Researcher: The target is the Peptidase M15A C-terminal domain-containing protein from Photobacterium.

Target sequence: MVNSTKNTGTAKIINWYKDRHPTWQLSNGNTPLNPETQQTIDLYYSTIIETLEKEFGEITITYGFTSLELYKHVQKLSPQHTAPNLDQHAGYELNSRNNRICKRDGLACDFLIKGYENDMGTIAKYIVRHLPFDRLYFYGNNKPLHVSIGPENSQFIQYLLPSKKSGRRYPSKRYNKDNYLNAEFKEYS

Starting minibinder: GKSMEELEELLEKFAEIILELVKENSEKIKLSPEEVDIEMDDDGFAEVFLKSGGSQILPLELMTDETIEERAIDIFEKIAFSKIMEIEEKEQ

The two are predicted to dock like this:
Amino acid sequence: MVNSTKNTGTAKIINWYKDRHPTWQLSNGNTPLNPETQQTIDLYYSTIIETLEKEFGEITITYGFTSLELYKHVQKLSPQHTAPNLDQHAGYELNSRNNRICKRDGLACDFLIKGYENDMGTIAKYIVRHLPFDRLYFYGNNKPLHVSIGPENSQFIQYLLPSKKSGRRYPSKRYNKDNYLNAEFKEYS
Amino acid sequence: GKSMEELEELLEKFAEIILELVKENSEKIKLSPEEVDIEMDDDGFAEVFLKSGGSQILPLELMTDETIEERAIDIFEKIAFSKIMEIEEKEQ
């Protein structure tokens, strides 16, 4: 069962795109090329995904590991908008000029949990209090959470709530190692 | 699609906008134009990357003269936000 559980959870991080981008095909799929990316995917599964699924229920990854090729595809689908920052979604992968795509070491996923699709603040509070994390972005109770792990383990929290005027998300409240336990994940309407 | 010449003209306009915004905000975000590299890859994407690491991409084939400016501003804002957050983290 360990291989089955690990394989299933790792598959969720890599294959997240198949539901949202069913026509996208690459010969090798969305496979990480850098061994450290694969190692960090495995760690993300065992420290974040496995624990949350045990505690709360099934995770749906809405934005997982993203290779350069997948990122290009996603960007072409919405050319009138800049795609979400990769932040740490590309792990340790390199661009066409052999430079790191993501400046920051580690790996990020965005996800929802079945039964908590309108209460993701509860999930965020659990992560903050019980799990190691590098960065957490809170988009609101009815949106996926962005959570990363990484060697800096910064315990950084950023709220990214939509502007009432433009609908664009902007940085607002933030927390760090000194005060991250104070985050209550409340939003205003 | 677009010819290579059309893509290069869009790239030049894109780069000019980004580099001017960086120059105008250089002290606030602690970033100079020389630290920003902007090139096109084989797939017709503009890549904006920093000497310190990290990159943003833009599919030039899907851009027009009208949309390229808005996208350059969006990408600059992402770069600027990231730099400001680095400054604040170091000053804590």

Modeller: All structures here are computer models, and the effects on binding are predicted from them rather than measured.

Researcher: How does binding shift, if at all, with the binder substitution D74→Y?

Modeller: It isn't predicted to shift, so the starting design remains the incumbent. On the binder's second helix, D74 grazes target T82. Tyrosine rests against that threonine, but binder K78 loses its packing there and binder L62 leaves target P79, which may offset any gain.

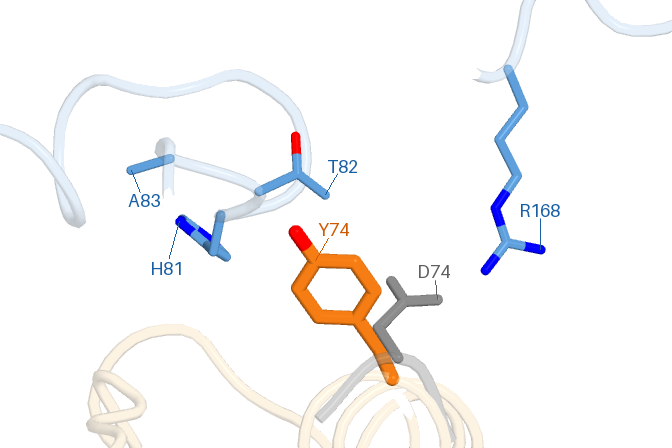
D74→Y near target T82 and A83, with the old side chain grey, the new one orange and target residues blue. The close-ups each come from a single predicted structure, whose polar contacts are dashed; a bond that most other predictions lack is treated as absent in the text.

Researcher: How would E77→V change engagement with the target?

Modeller: Modelled engagement is essentially unchanged. The glutamate only brushes target R168, and valine finds no lasting partner, suggesting that this helix position contributes little.

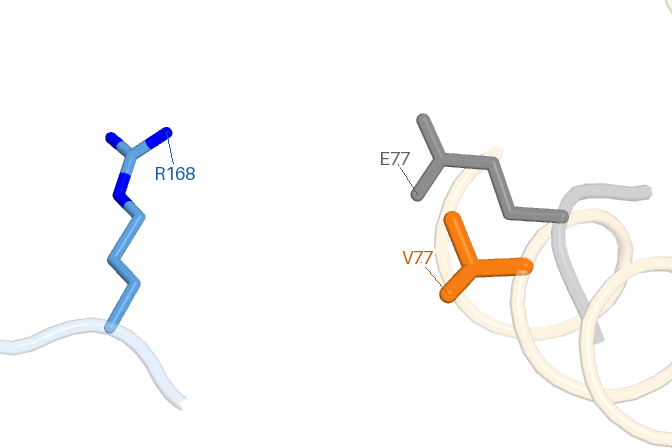
E77→V beside target R168.

Researcher: After G53→D and E86→F together, does the binder bind more or less avidly?

Modeller: Less avidly, the prediction suggests. Phenylalanine gives up E86's salt bridge to target K103, while D53, on the binder's third strand, has no stable partner. The pose moves, breaking the backbone hydrogen bond between binder S55 and target I101. Either substitution could be responsible.

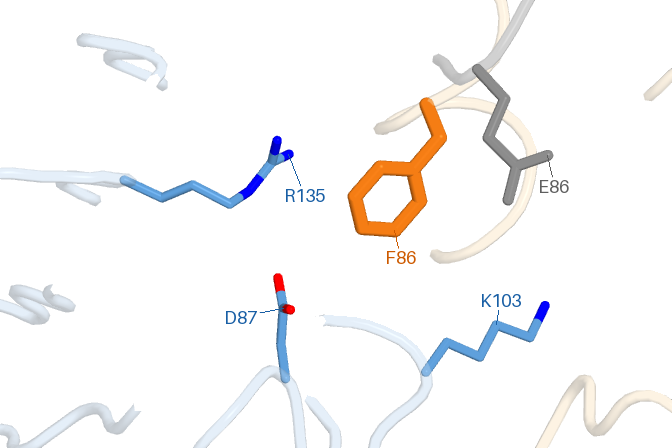
E86→F among target D87, K103 and R135.

Researcher: What is the net effect of E86→D?

Modeller: A predicted gain in binding, making this the incumbent. Aspartate keeps the salt bridge to target K103 and adds one to R135, while binder E89 gains target R104 and S154. The shorter acid seems to fit this basic patch better.

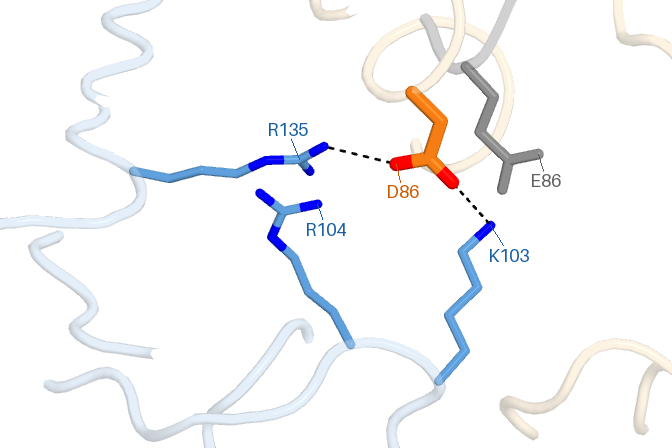
E86→D with target K103, R104 and R135.

Researcher: Is D74→K favourable or unfavourable for binding?

Modeller: Neither; it is computed to be neutral. The incumbent's D74 hydrogen-bonds to target T82, whereas lysine only skims Q80 and T82. New contacts from binder R71 to target Q75 and P79 may compensate.

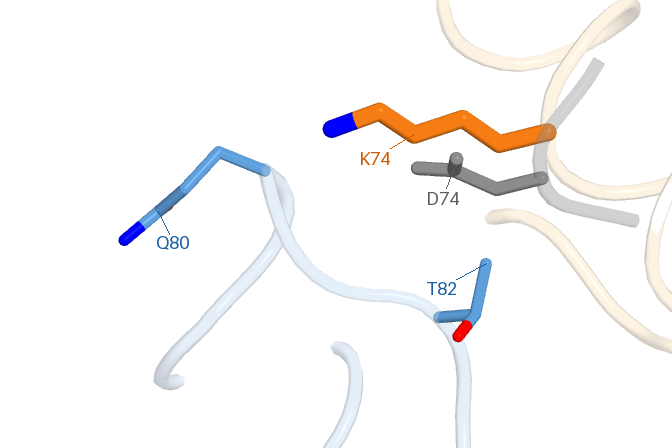
D74→K near target Q80 and T82.

Researcher: Can you tell me whether binding shifts with E39→R?

Modeller: No real shift is predicted. On the binder's first strand, arginine still lies against target R97, but a salt bridge becomes a pairing of like charges. The contacts don't explain why that is tolerated.

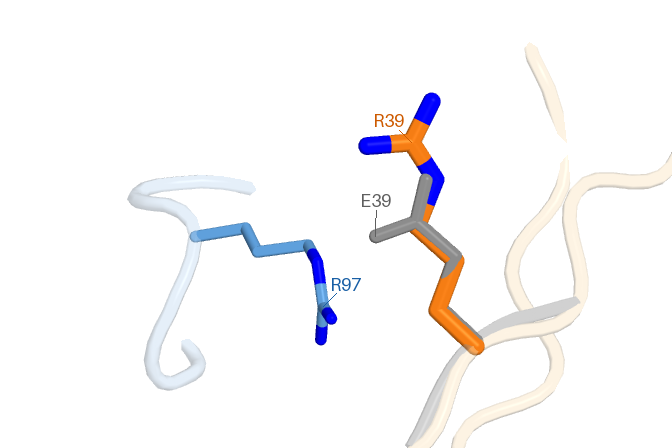
E39→R beside target R97.

Researcher: What does F81→T do to engagement?

Modeller: It leaves predicted engagement about the same. The ring sits against target Y137 and L160, while threonine meets P171 instead. Binder M85 picks up target Y137, perhaps covering for the missing ring.

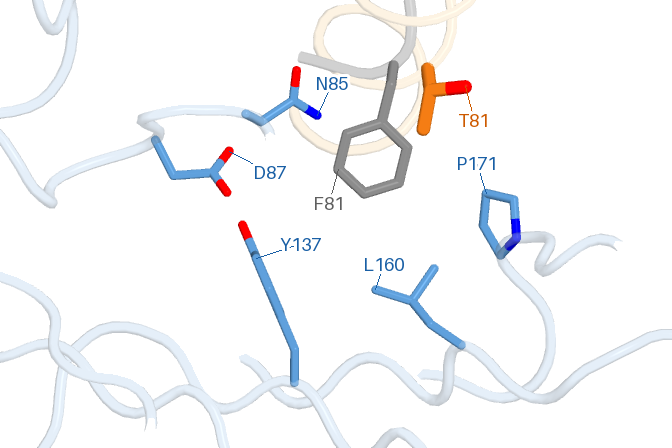
F81→T with target Y137, L160 and P171.

Researcher: Is binding more or less avid after G53→N?

Modeller: Apparently neither, in the model. Both residues make only glancing contact near target K103. Binder E47 and S55 gain hydrogen bonds to target N95, but binder G54 loses its backbone bond to target R100, in what looks like an even trade.

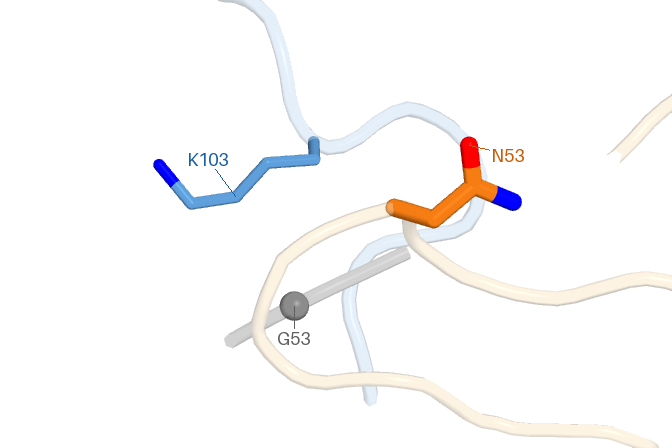
G53→N near target K103, with the old binder laid onto the new pose.

Researcher: What net effect does Q92→K have?

Modeller: None is predicted. The binder's last residue loses a backbone hydrogen bond to target N176, and lysine hardly reaches target D178, forming no salt bridge.

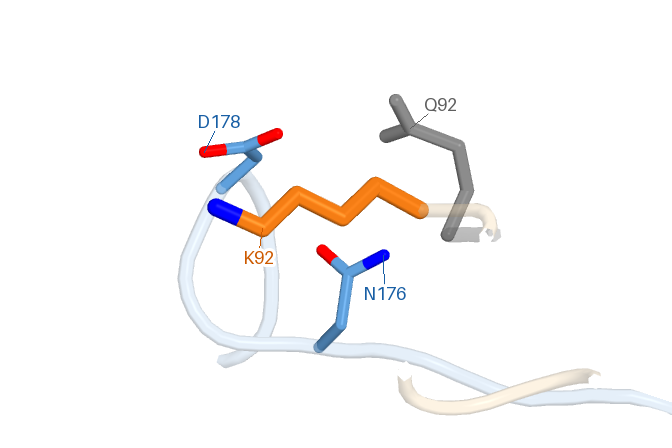
Q92→K beside target N176 and D178.

Researcher: State whether P59→A is favourable or unfavourable.

Modeller: It looks neutral in the prediction. Proline, on the third strand, leans on target Q75, while alanine just grazes K76. That packing appears dispensable.

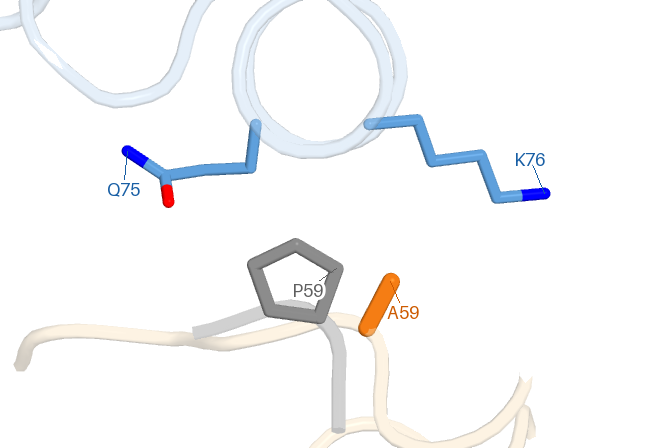
P59→A with target Q75 and K76.

Researcher: Which way, if any, does binding shift with D41→V?

Modeller: Predicted binding shifts upward, and V41 joins D86 in the incumbent. The first-strand aspartate's salt bridge to target K72 goes, and valine only brushes S96. However, binder D42 takes over that bridge, while binder S55 and Q56 gain hydrogen bonds to target N95 and Y71, respectively. The benefit may therefore be indirect.

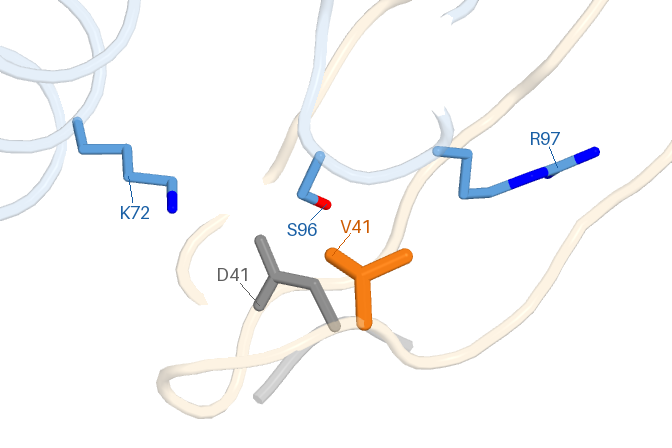
D41→V among target K72, S96 and R97.

Researcher: How would F49→D change engagement?

Modeller: It strengthens modelled engagement and is carried forward. In the incumbent, this second-strand phenylalanine scarcely meets target R97 and N99. Aspartate lies against R97, forms a salt bridge with it and hydrogen-bonds to target N95 and N99. A small carboxylate plausibly suits this polar loop better than a hydrophobic ring.

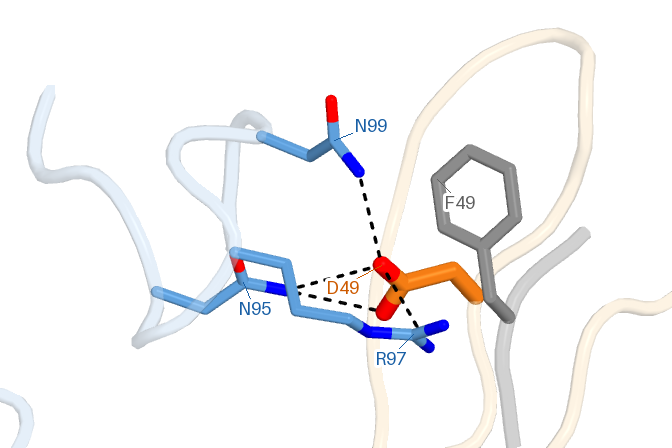
F49→D with target N95, R97 and N99.

Researcher: With both L62→I and E88→Y, does it bind more or less avidly?

Modeller: More avidly, by prediction, so both enter the incumbent. In a binder loop, isoleucine keeps leucine's packing against target K76 and P79 and adds S78. On the helix, tyrosine gives up a salt bridge to target R174 but still lies against it, and also reaches F156 and P171. Broader packing probably helps, though this step cannot separate the two substitutions.

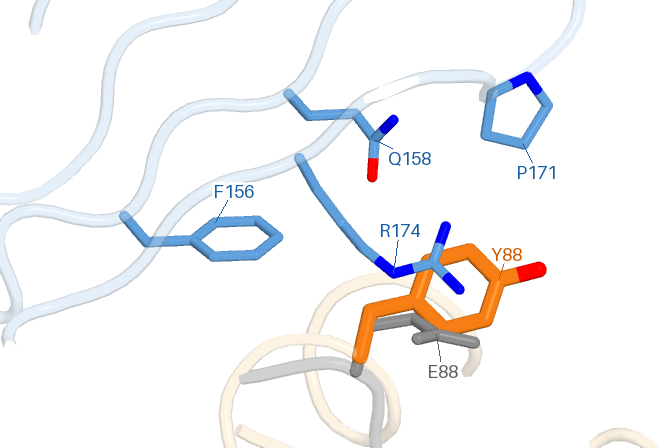
E88→Y among target F156, P171 and R174.

Researcher: What is the net effect of combining F81→L with D86→Y?

Modeller: A large net loss in predicted binding. Leucine trades target Y137 and L160 for P171, and tyrosine forfeits the salt bridges to target K103 and R135. Since threonine was tolerated at binder position 81, the missing acid is the likelier cause, although it isn't isolated here.

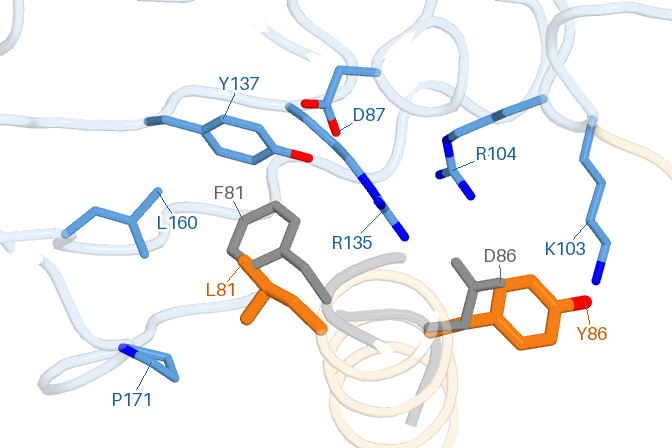
F81→L and D86→Y with target K103, R135, Y137, L160 and P171.

Researcher: Would Q92→F be favourable or unfavourable?

Modeller: Neither, according to the model. Phenylalanine retains the packing against target N176 without the backbone hydrogen bond, again suggesting a permissive chain end.

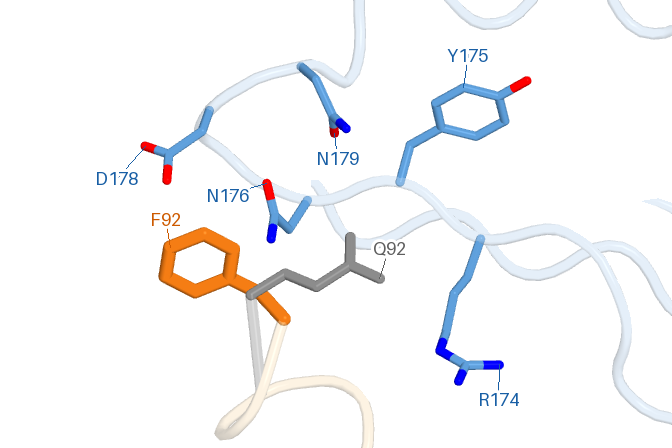
Q92→F near target Y175, N176 and D178.

Researcher: Does binding shift with K78→Q?

Modeller: It isn't expected to. Like lysine, glutamine hydrogen-bonds to the backbone of target A83 and rests on N85, where it adds a backbone hydrogen bond. The positive charge seems unnecessary.

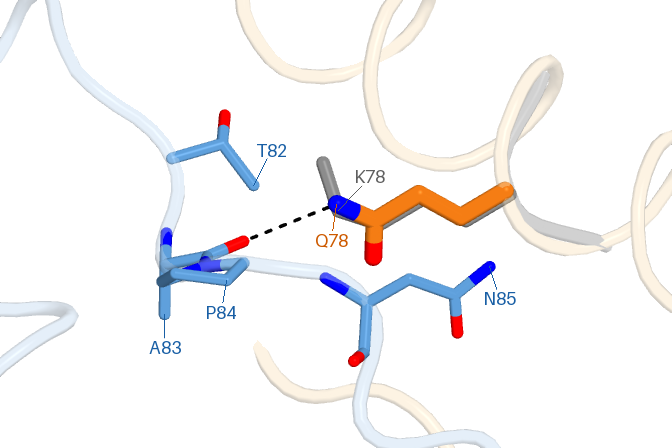
K78→Q beside target A83 and N85.

Researcher: How does engagement respond to D49→Y plus Q92→N?

Modeller: Predicted engagement weakens. Tyrosine lies against target N99 but loses aspartate's hydrogen bonds and its salt bridge to R97, while asparagine only skims target N176. Other substitutions at binder position 92 were neutral, so suspicion falls on position 49, without proof.

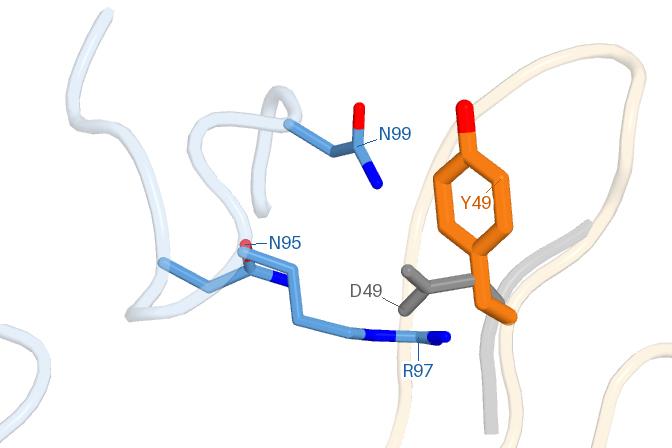
D49→Y with target N95, R97 and N99.

Researcher: After E47→K, is binding more or less avid?

Modeller: Far less avid, the prediction indicates. On the second strand, E47 hydrogen-bonds with target N95, S96 and R97 and forms a salt bridge with R97. The lysine variant cannot be placed reliably, so its contacts are unknown, but losing that network and bringing positive charge toward the arginine is a plausible explanation.

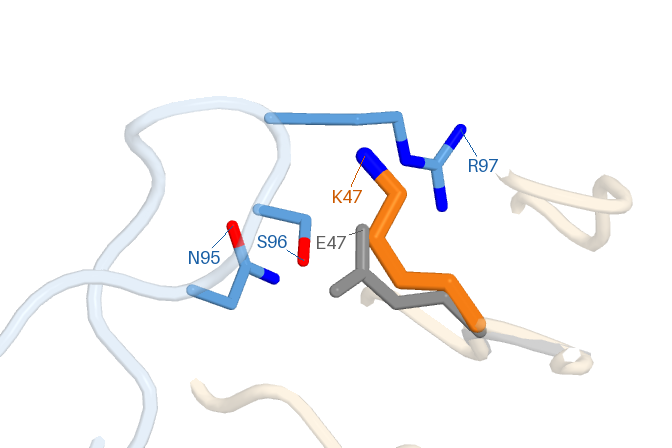
E47→K near target N95, S96 and R97, with the variant laid onto the earlier design's pose.

Researcher: Which design ranks highest overall?

Modeller: The incumbent carrying D41→V, F49→D, L62→I, E86→D and E88→Y. Its predicted binding is far better than the start's, and its interface is confidently modelled.

Final sequence: GKSMEELEELLEKFAEIILELVKENSEKIKLSPEEVDIEMVDDGFAEVDLKSGGSQILPLEIMTDETIEERAIDIFEKIAFSKIMDIYEKEQ

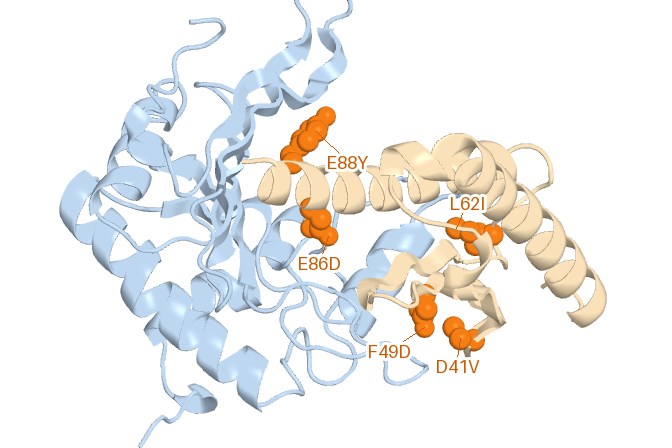
The whole final complex, with the target pale blue, the binder pale orange and side chains that differ from the start as orange spheres.

Researcher: What does this target want from a binder?

Modeller: The predictions favour acids at two sites. Binder E47 and D49 hold the target's N95–N99 loop, while binder D86 and E89 meet the basic patch of target K103, R104 and R135, with aspartate preferred over glutamate at 86. An acid isn't always best, since valine outranks aspartate at binder position 41.

Hydrophobic and aromatic side chains supply the modelled packing. Binder F45, I57 and I62 cover the target's Y71–P79 stretch, and binder M85 and Y88 cover target F156 and P171, although I62 and Y88 are supported only as a pair.

The predictions argue against lysine at binder position 47 and, from combined substitutions, against aromatic rings replacing the acids at 49 and 86. The single substitutions tried at 39, 53, 59, 74, 77, 78, 81 and 92 make little predicted difference, even where they add contacts.